The target is a HEPN domain-containing protein from Clostridia.

Target sequence: MSELLNRQLALRWLKYAKNDLHAATIMLSRDDVAPRTACFLAQQSAEKALKSVLILKGLDVIKTHDLDAISERLPEIDYLRFESLDLSWLTEWSVSSRYPGDWPEALNEDAEKAVAIATEVIATCQKCFYD

Starting binder sequence: SDEDEEILRELKEHLERLKDIIKTLKRLPKNGTFKNPEDKEILERTLKDLEEDYPELKERYEKFKKKFNN

Computed backbone of the complex, before any changes:
Amino acid sequence: MSELLNRQLALRWLKYAKNDLHAATIMLSRDDVAPRTACFLAQQSAEKALKSVLILKGLDVIKTHDLDAISERLPEIDYLRFESLDLSWLTEWSVSSRYPGDWPEALNEDAEKAVAIATEVIATCQKCFYD
Amino acid sequence: SDEDEEILRELKEHLERLKDIIKTLKRLPKNGTFKNPEDKEILERTLKDLEEDYPELKERYEKFKKKFNN
């Protein structure tokens, strides 16, 4: 019973993650929006996707934007699926970045990279739902 | 203390960064033309999620600021 509830809640979080990724791609396509908006939304997407797997596994969701910290709470078999993805780089686009003053300067290439990483995070997280 | 001043500054910076993103997302549905009607709904959902995060962060900042000033 609780496993079914975990799965239902986790699917909702994954849906929100996919929504944020879609929003990031919309921002990436617009000339009137700074690239950092897409970077931020891509980070939010990856964060929600990783948290969805914590929920799926019945683990506590920690309040952090640090994507490595979230993934490291997963069992080793699941954590290793993310080893090739540069989660530390994507983490830097959260609002909690330690960059003094403004966020890091974002280029279009950064936004494209951020969206690409978030896409792979979601795909990897989605696979956990079918194991 | 110096640590408390840094935490206060960081919380204020986080709040301002989130506020700027929310402002951007509020502006686009009102002023933009979308080829796909779903895109407007997508952005409105994202905005709702962020607007739920903002008051929590603001409350943390105000509580910490009040303790710092006392």

Every structure and every effect on binding described here comes from computation, not experiment.

## Mutant 1

Replacing H with W at position 14, L with M at 28, D with E at 49 and E with R at 56 is predicted to strongly disfavor complex formation. In the starting design, which remains the incumbent, H14 rests against the target's V95 and S96, and L28 against its M27, R30 and V33. The mutant cannot be placed reliably, so no single replacement can be blamed.

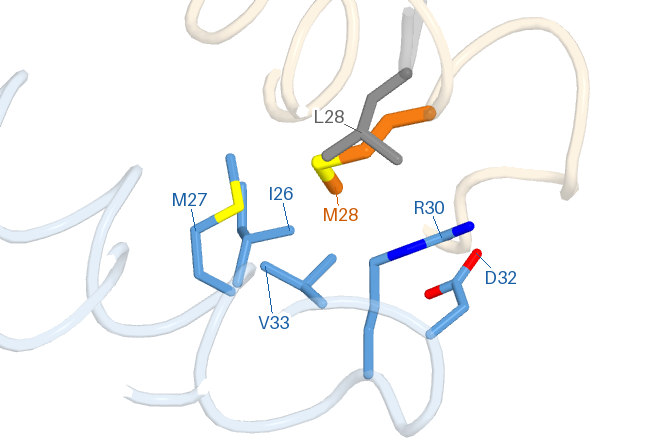
L to M at position 28 near target M27, R30 and V33, with the old side chain gray, the new one orange and target residues blue. The close-ups each come from a single predicted structure, whose polar contacts are dashed; the description keeps to bonds found in a majority of the models.

## Mutant 2

Together, E to Y at position 10, L to I at 28, T to L at 33 and I to M at 42 leave the predicted hold much looser. Tyrosine cannot keep E10's salt bridge to the target's R98, and methionine reshapes a side chain nestled among target N19, H22, A23 and I26. Either could matter, but the pose is too uncertain to tell.

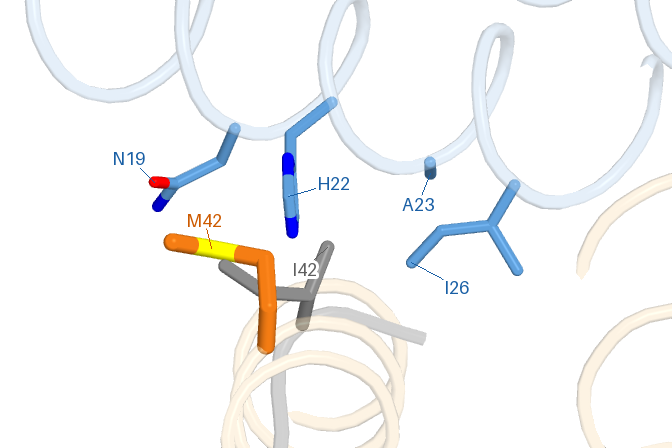
I to M at position 42, with target N19, H22, A23 and I26.

## Mutant 3

L to F at position 18, in the first helix, hinders predicted binding. Leucine only grazes the target's F40 and V95, whereas the ring presses against both. Elsewhere, binder R27 gains a salt bridge to target D32, while I42 loses its backbone hydrogen bond to target N19. The added bulk may unsettle the neighboring fit.

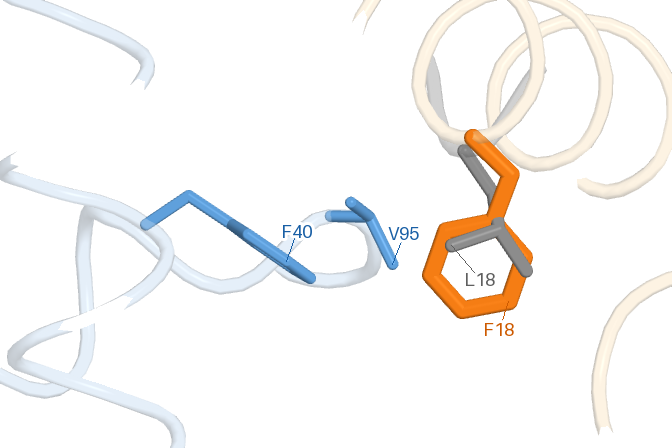
L to F at position 18, with target F40 and V95.

## Mutant 4

The binder bearing E to Q at position 10, I to V at 42, R to A at 45 and R to D at 60 is expected to engage the target much less tightly than the incumbent. No dependable pose emerges. Possible costs include E10's charge pairing, a smaller side chain at 42, and R45's hydrogen bond to the target's Y16.

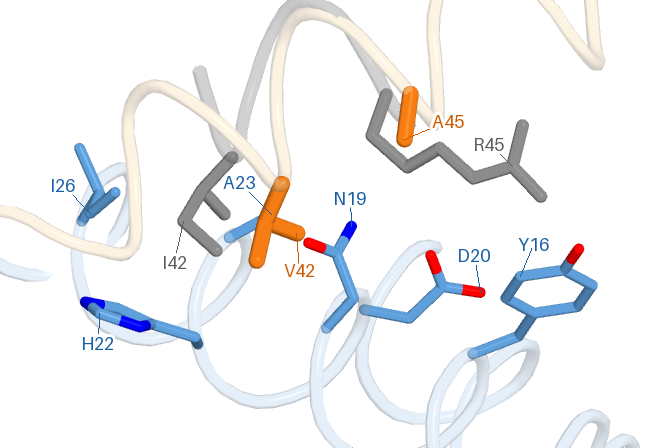
I to V at position 42 and R to A at 45, overlaid on the earlier pose, with target Y16, N19 and H22.

## Mutant 5

Calculations indicate that D to V at position 49, in the second helix, favors complex formation. Aspartate forms a salt bridge with the target's K48 but also sits near the like charge of its D20. Valine instead lies against the target's Y16, and shedding repulsion while gaining a nonpolar contact plausibly outweighs the lost bridge. The first helix also adjusts, with R9 and E13 now hydrogen bonding to the backbone of target S96. This mutant becomes the incumbent.

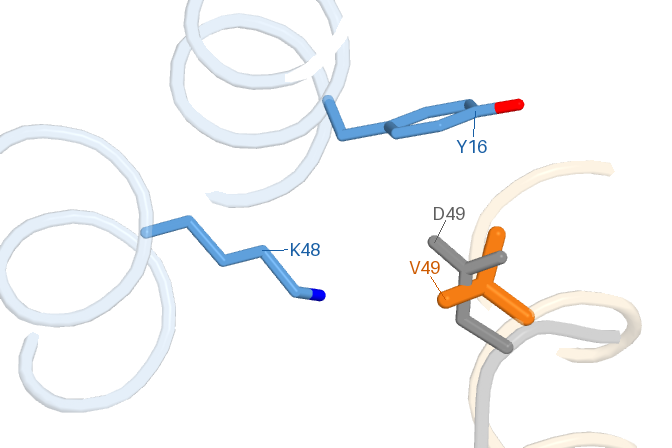
D to V at position 49, with target Y16 and K48.

## Mutant 6

L to S at position 18, T to V at 46, E to D at 56 and R to D at 60 greatly loosen the modelled hold. The binder settles differently, with the new aspartates pairing with target K15 and R12. These bridges apparently do not compensate for losing L18's contact with target F40 and the hydrogen bonds from T46 to target N19 and from R60 to the target's K63 backbone.

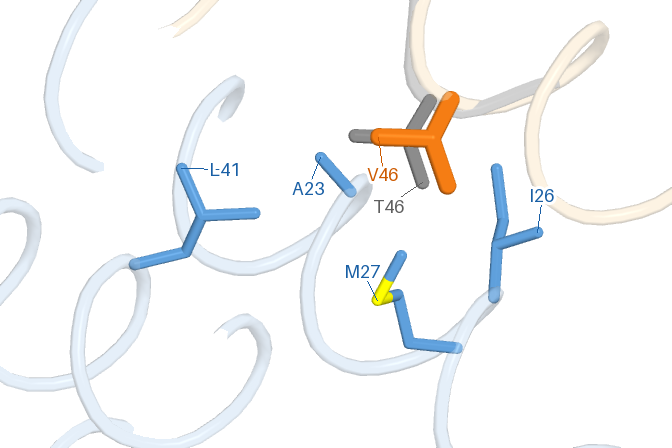
T to V at position 46, with the old binder overlaid on the new pose, near target A23, I26 and M27.

## Mutant 7

H to F at position 14 severely hinders predicted binding. In the incumbent, the histidine touches the target's F40 and H65 and hydrogen bonds to its S94. Phenylalanine keeps a ring but lacks polar atoms, suggesting that this site needs hydrogen bonding, although the mutant has no trustworthy pose to confirm it.

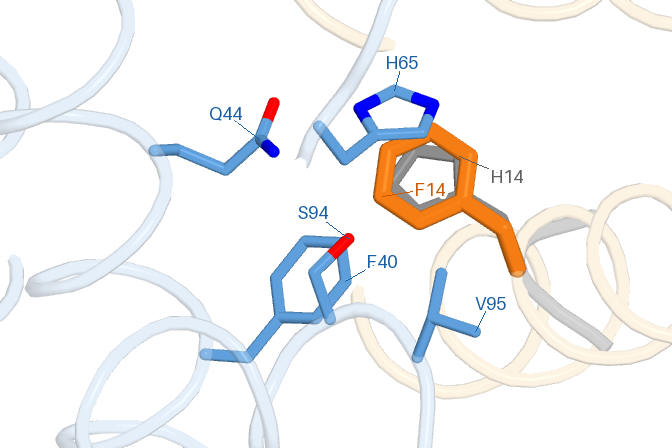
H to F at position 14, overlaid on the earlier pose, with target F40, H65 and S94.

## Mutant 8

With E to I at position 13, E to D at 16, L to S at 50 and L to W at 57, the binder is predicted to engage the target more tightly. I13 trades a hydrogen bond to the target's S96 backbone for nonpolar contact with its V95. The large W57 ring reaches target K63, T64 and H65, where leucine made no lasting contact. Binder D16 and S50 stay clear of the interface, while H14 gains a hydrogen bond to target Q44 and binder D20 one to target W103. Credit cannot be divided among the replacements, and all four enter the new incumbent.

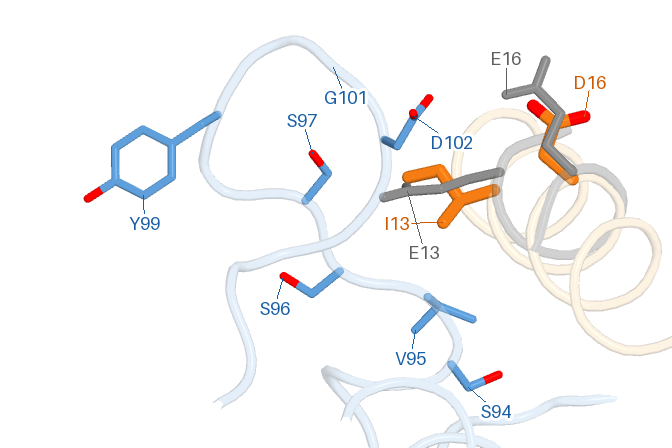
E to I at position 13 and E to D at 16, with target V95, S96 and G101.

## Mutant 9

In the calculations, L to V at position 18, L to F at both 25 and 28, and D to E at 53 strongly disfavor the complex. Both L25 and L28 lean on the target's M27, where rings might crowd each other, and glutamate lengthens the side chain paired with target K48. Without a credible pose, the cause stays open.

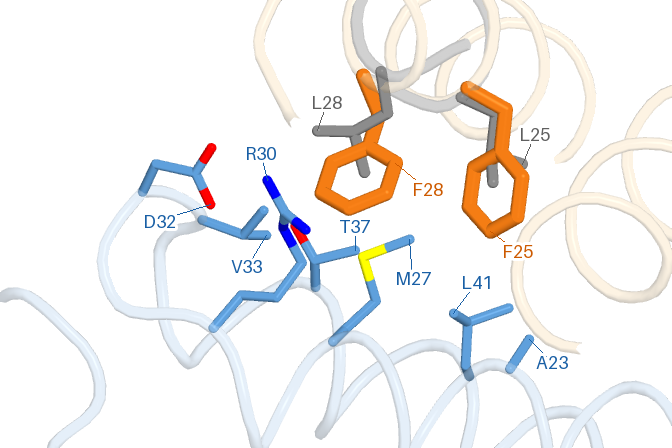
L to F at positions 25 and 28, with target M27, R30 and V33.

## Mutant 10

I to T at position 13 leaves the predicted hold about as it was. Both branched side chains touch the target's V95, so a smaller, more polar residue seems sufficient. The incumbent keeps isoleucine.

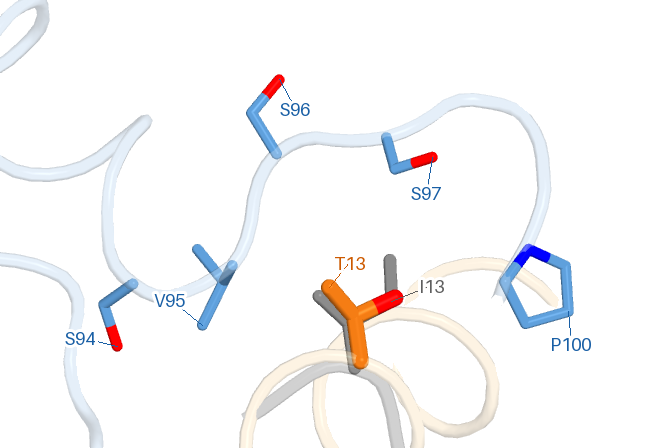
I to T at position 13, with target V95 and S96.

## Mutant 11

H to S at position 14, R to A at 17, R to W at 27 and W to Q at 57 are a major hindrance to computed binding. S14 bonds to the target's S94 backbone but gives up its Q44 and H65. A17 retains only target F40, losing arginine's hydrogen bonds to the target's E92, W93 and S96 backbone. Q57 loses the tryptophan's contacts, and W27, like the arginine before it, merely brushes target D32. The smaller side chains probably leave too much of the site unfilled.

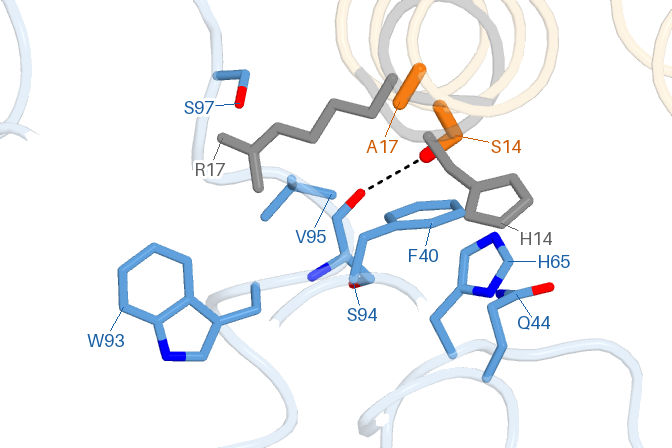
H to S at position 14 and R to A at 17, with target F40, Q44, H65 and S94.

## Mutant 12

The binder bearing R to D at position 17 is modelled as engaging the target far less tightly. Aspartate finds salt bridges with target R36 and R98, but cannot donate hydrogen bonds to the backbone as arginine does. Binder positions 17 and 20 also lose contact with target W103. Matching nearby charges appears to be a poor substitute for this network.

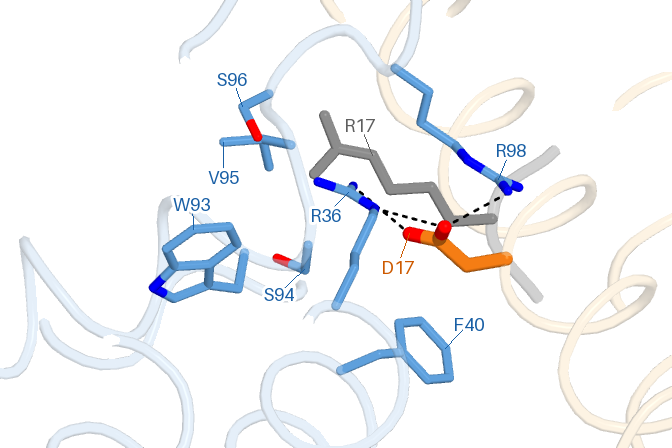
R to D at position 17, with target R36, F40 and R98.

## Mutant 13

L to W at position 18 is calculated to strongly disfavor complex formation. The ring keeps the target's F40 and reaches its Q44, but binder L43, V49 and W57 lose contact with target M27, Y16 and K63, respectively. As with phenylalanine, extra bulk here seems to cost the second helix some of its fit.

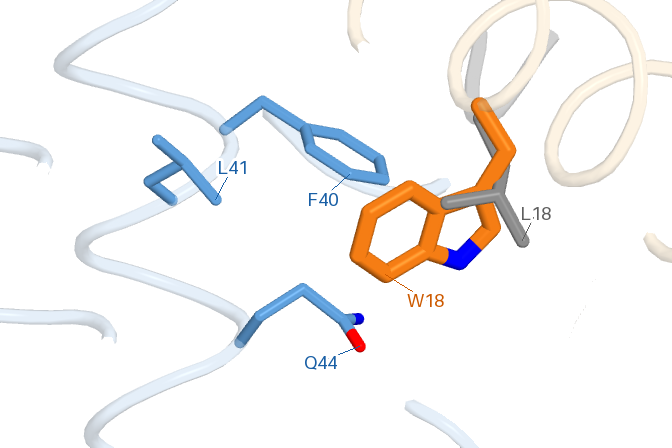
L to W at position 18, with target F40, L41 and Q44.

## Mutant 14

I to R at position 42 makes the predicted hold much looser. The binder shifts to another pose, with the arginine beside target N6, G58, L59 and D60. A long, charged side chain probably cannot occupy isoleucine's snug place by target A23 and I26.

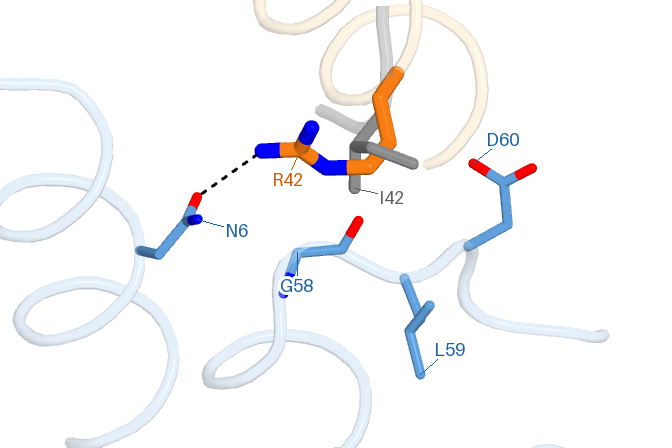
I to R at position 42, with the old binder overlaid on the new pose, near target N6, G58, L59 and D60.

## Mutant 15

E to L at position 10, I to P at 21, D to F at 39 and R to Y at 60 badly hinder predicted binding. The model finds no convincing placement. Proline is one suspect, since it tends to break helices and replaces a side chain seated against target T37, F40 and W103.

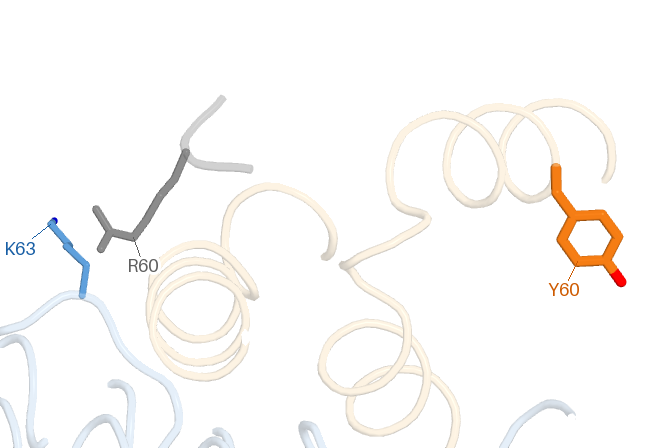
R to Y at position 60, overlaid on the earlier pose, with target K63.

## Mutant 16

With R to L at position 17, the binder is expected to engage the target less tightly. Leucine preserves contact with target F40 and S94 and adds R36, but loses W103 and the backbone hydrogen bonds. The penalty is milder than with aspartate, suggesting that nonpolar bulk does part of arginine's job.

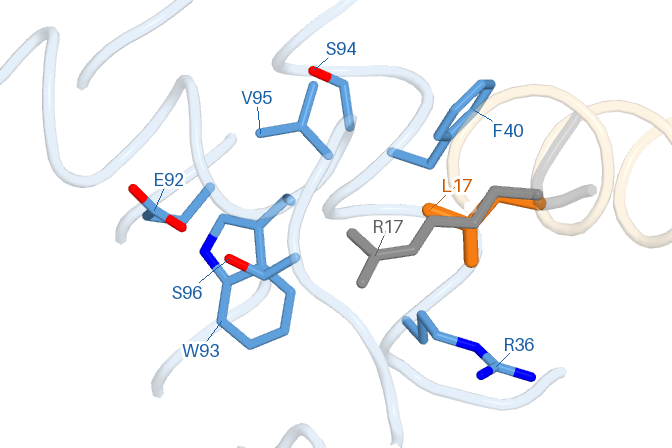
R to L at position 17, with target R36, F40 and S94.

## Mutant 17

Calculations indicate that L to V at position 18, I to Q at 21, L to R at 28 and R to G at 60 heavily disfavor the complex. Polar side chains replace nonpolar ones that meet target F40 and M27, and glycine removes the reach to target K63. The pose is unreliable, so these explanations remain tentative.

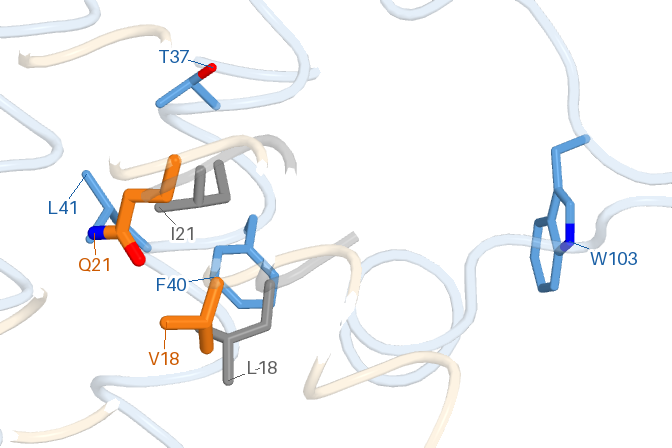
L to V at position 18 and I to Q at 21, with target T37, F40 and W103.

## What the target wants

The best design is mutant 8, which has a confidently modelled interface and far better predicted binding than the start. It carries I13, D16, V49, S50 and W57.

Final sequence: SDEDEEILRELKIHLDRLKDIIKTLKRLPKNGTFKNPEDKEILERTLKVSEEDYPEWKERYEKFKKKFNN

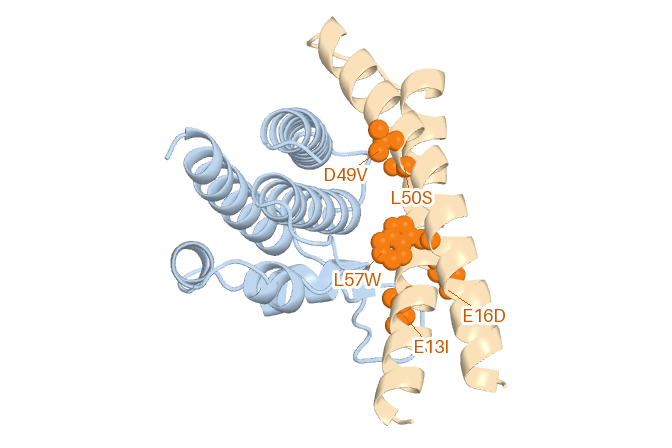
The whole final complex, with the target pale blue, the binder pale orange and side chains that differ from the start as orange spheres.

On the binder's first helix, the predictions favor hydrogen-bonding side chains with some bulk: H14 facing target Q44 and H65, and R17 reaching the target's E92, W93 and S96 backbone. Position 18 prefers leucine to an aromatic ring, while position 13 accepts isoleucine or threonine. I21, L25 and L28 supply nonpolar contact around target F40 and M27, though none is tested alone.

On the second helix, they favor nonpolar I42 by target A23 and I26, and V49 by target Y16. The model also retains R45 and T46 bonding to target N19, D53 pairing with target K48, and W57 and R60 by target K63, with their individual contributions unresolved.

The predictions argue against phenylalanine at 14, aspartate or leucine at 17, large rings at 18, arginine at 42 and aspartate at 49 beside the target's D20. New salt bridges or larger contacts appear to be a poor trade when they disrupt the existing fit.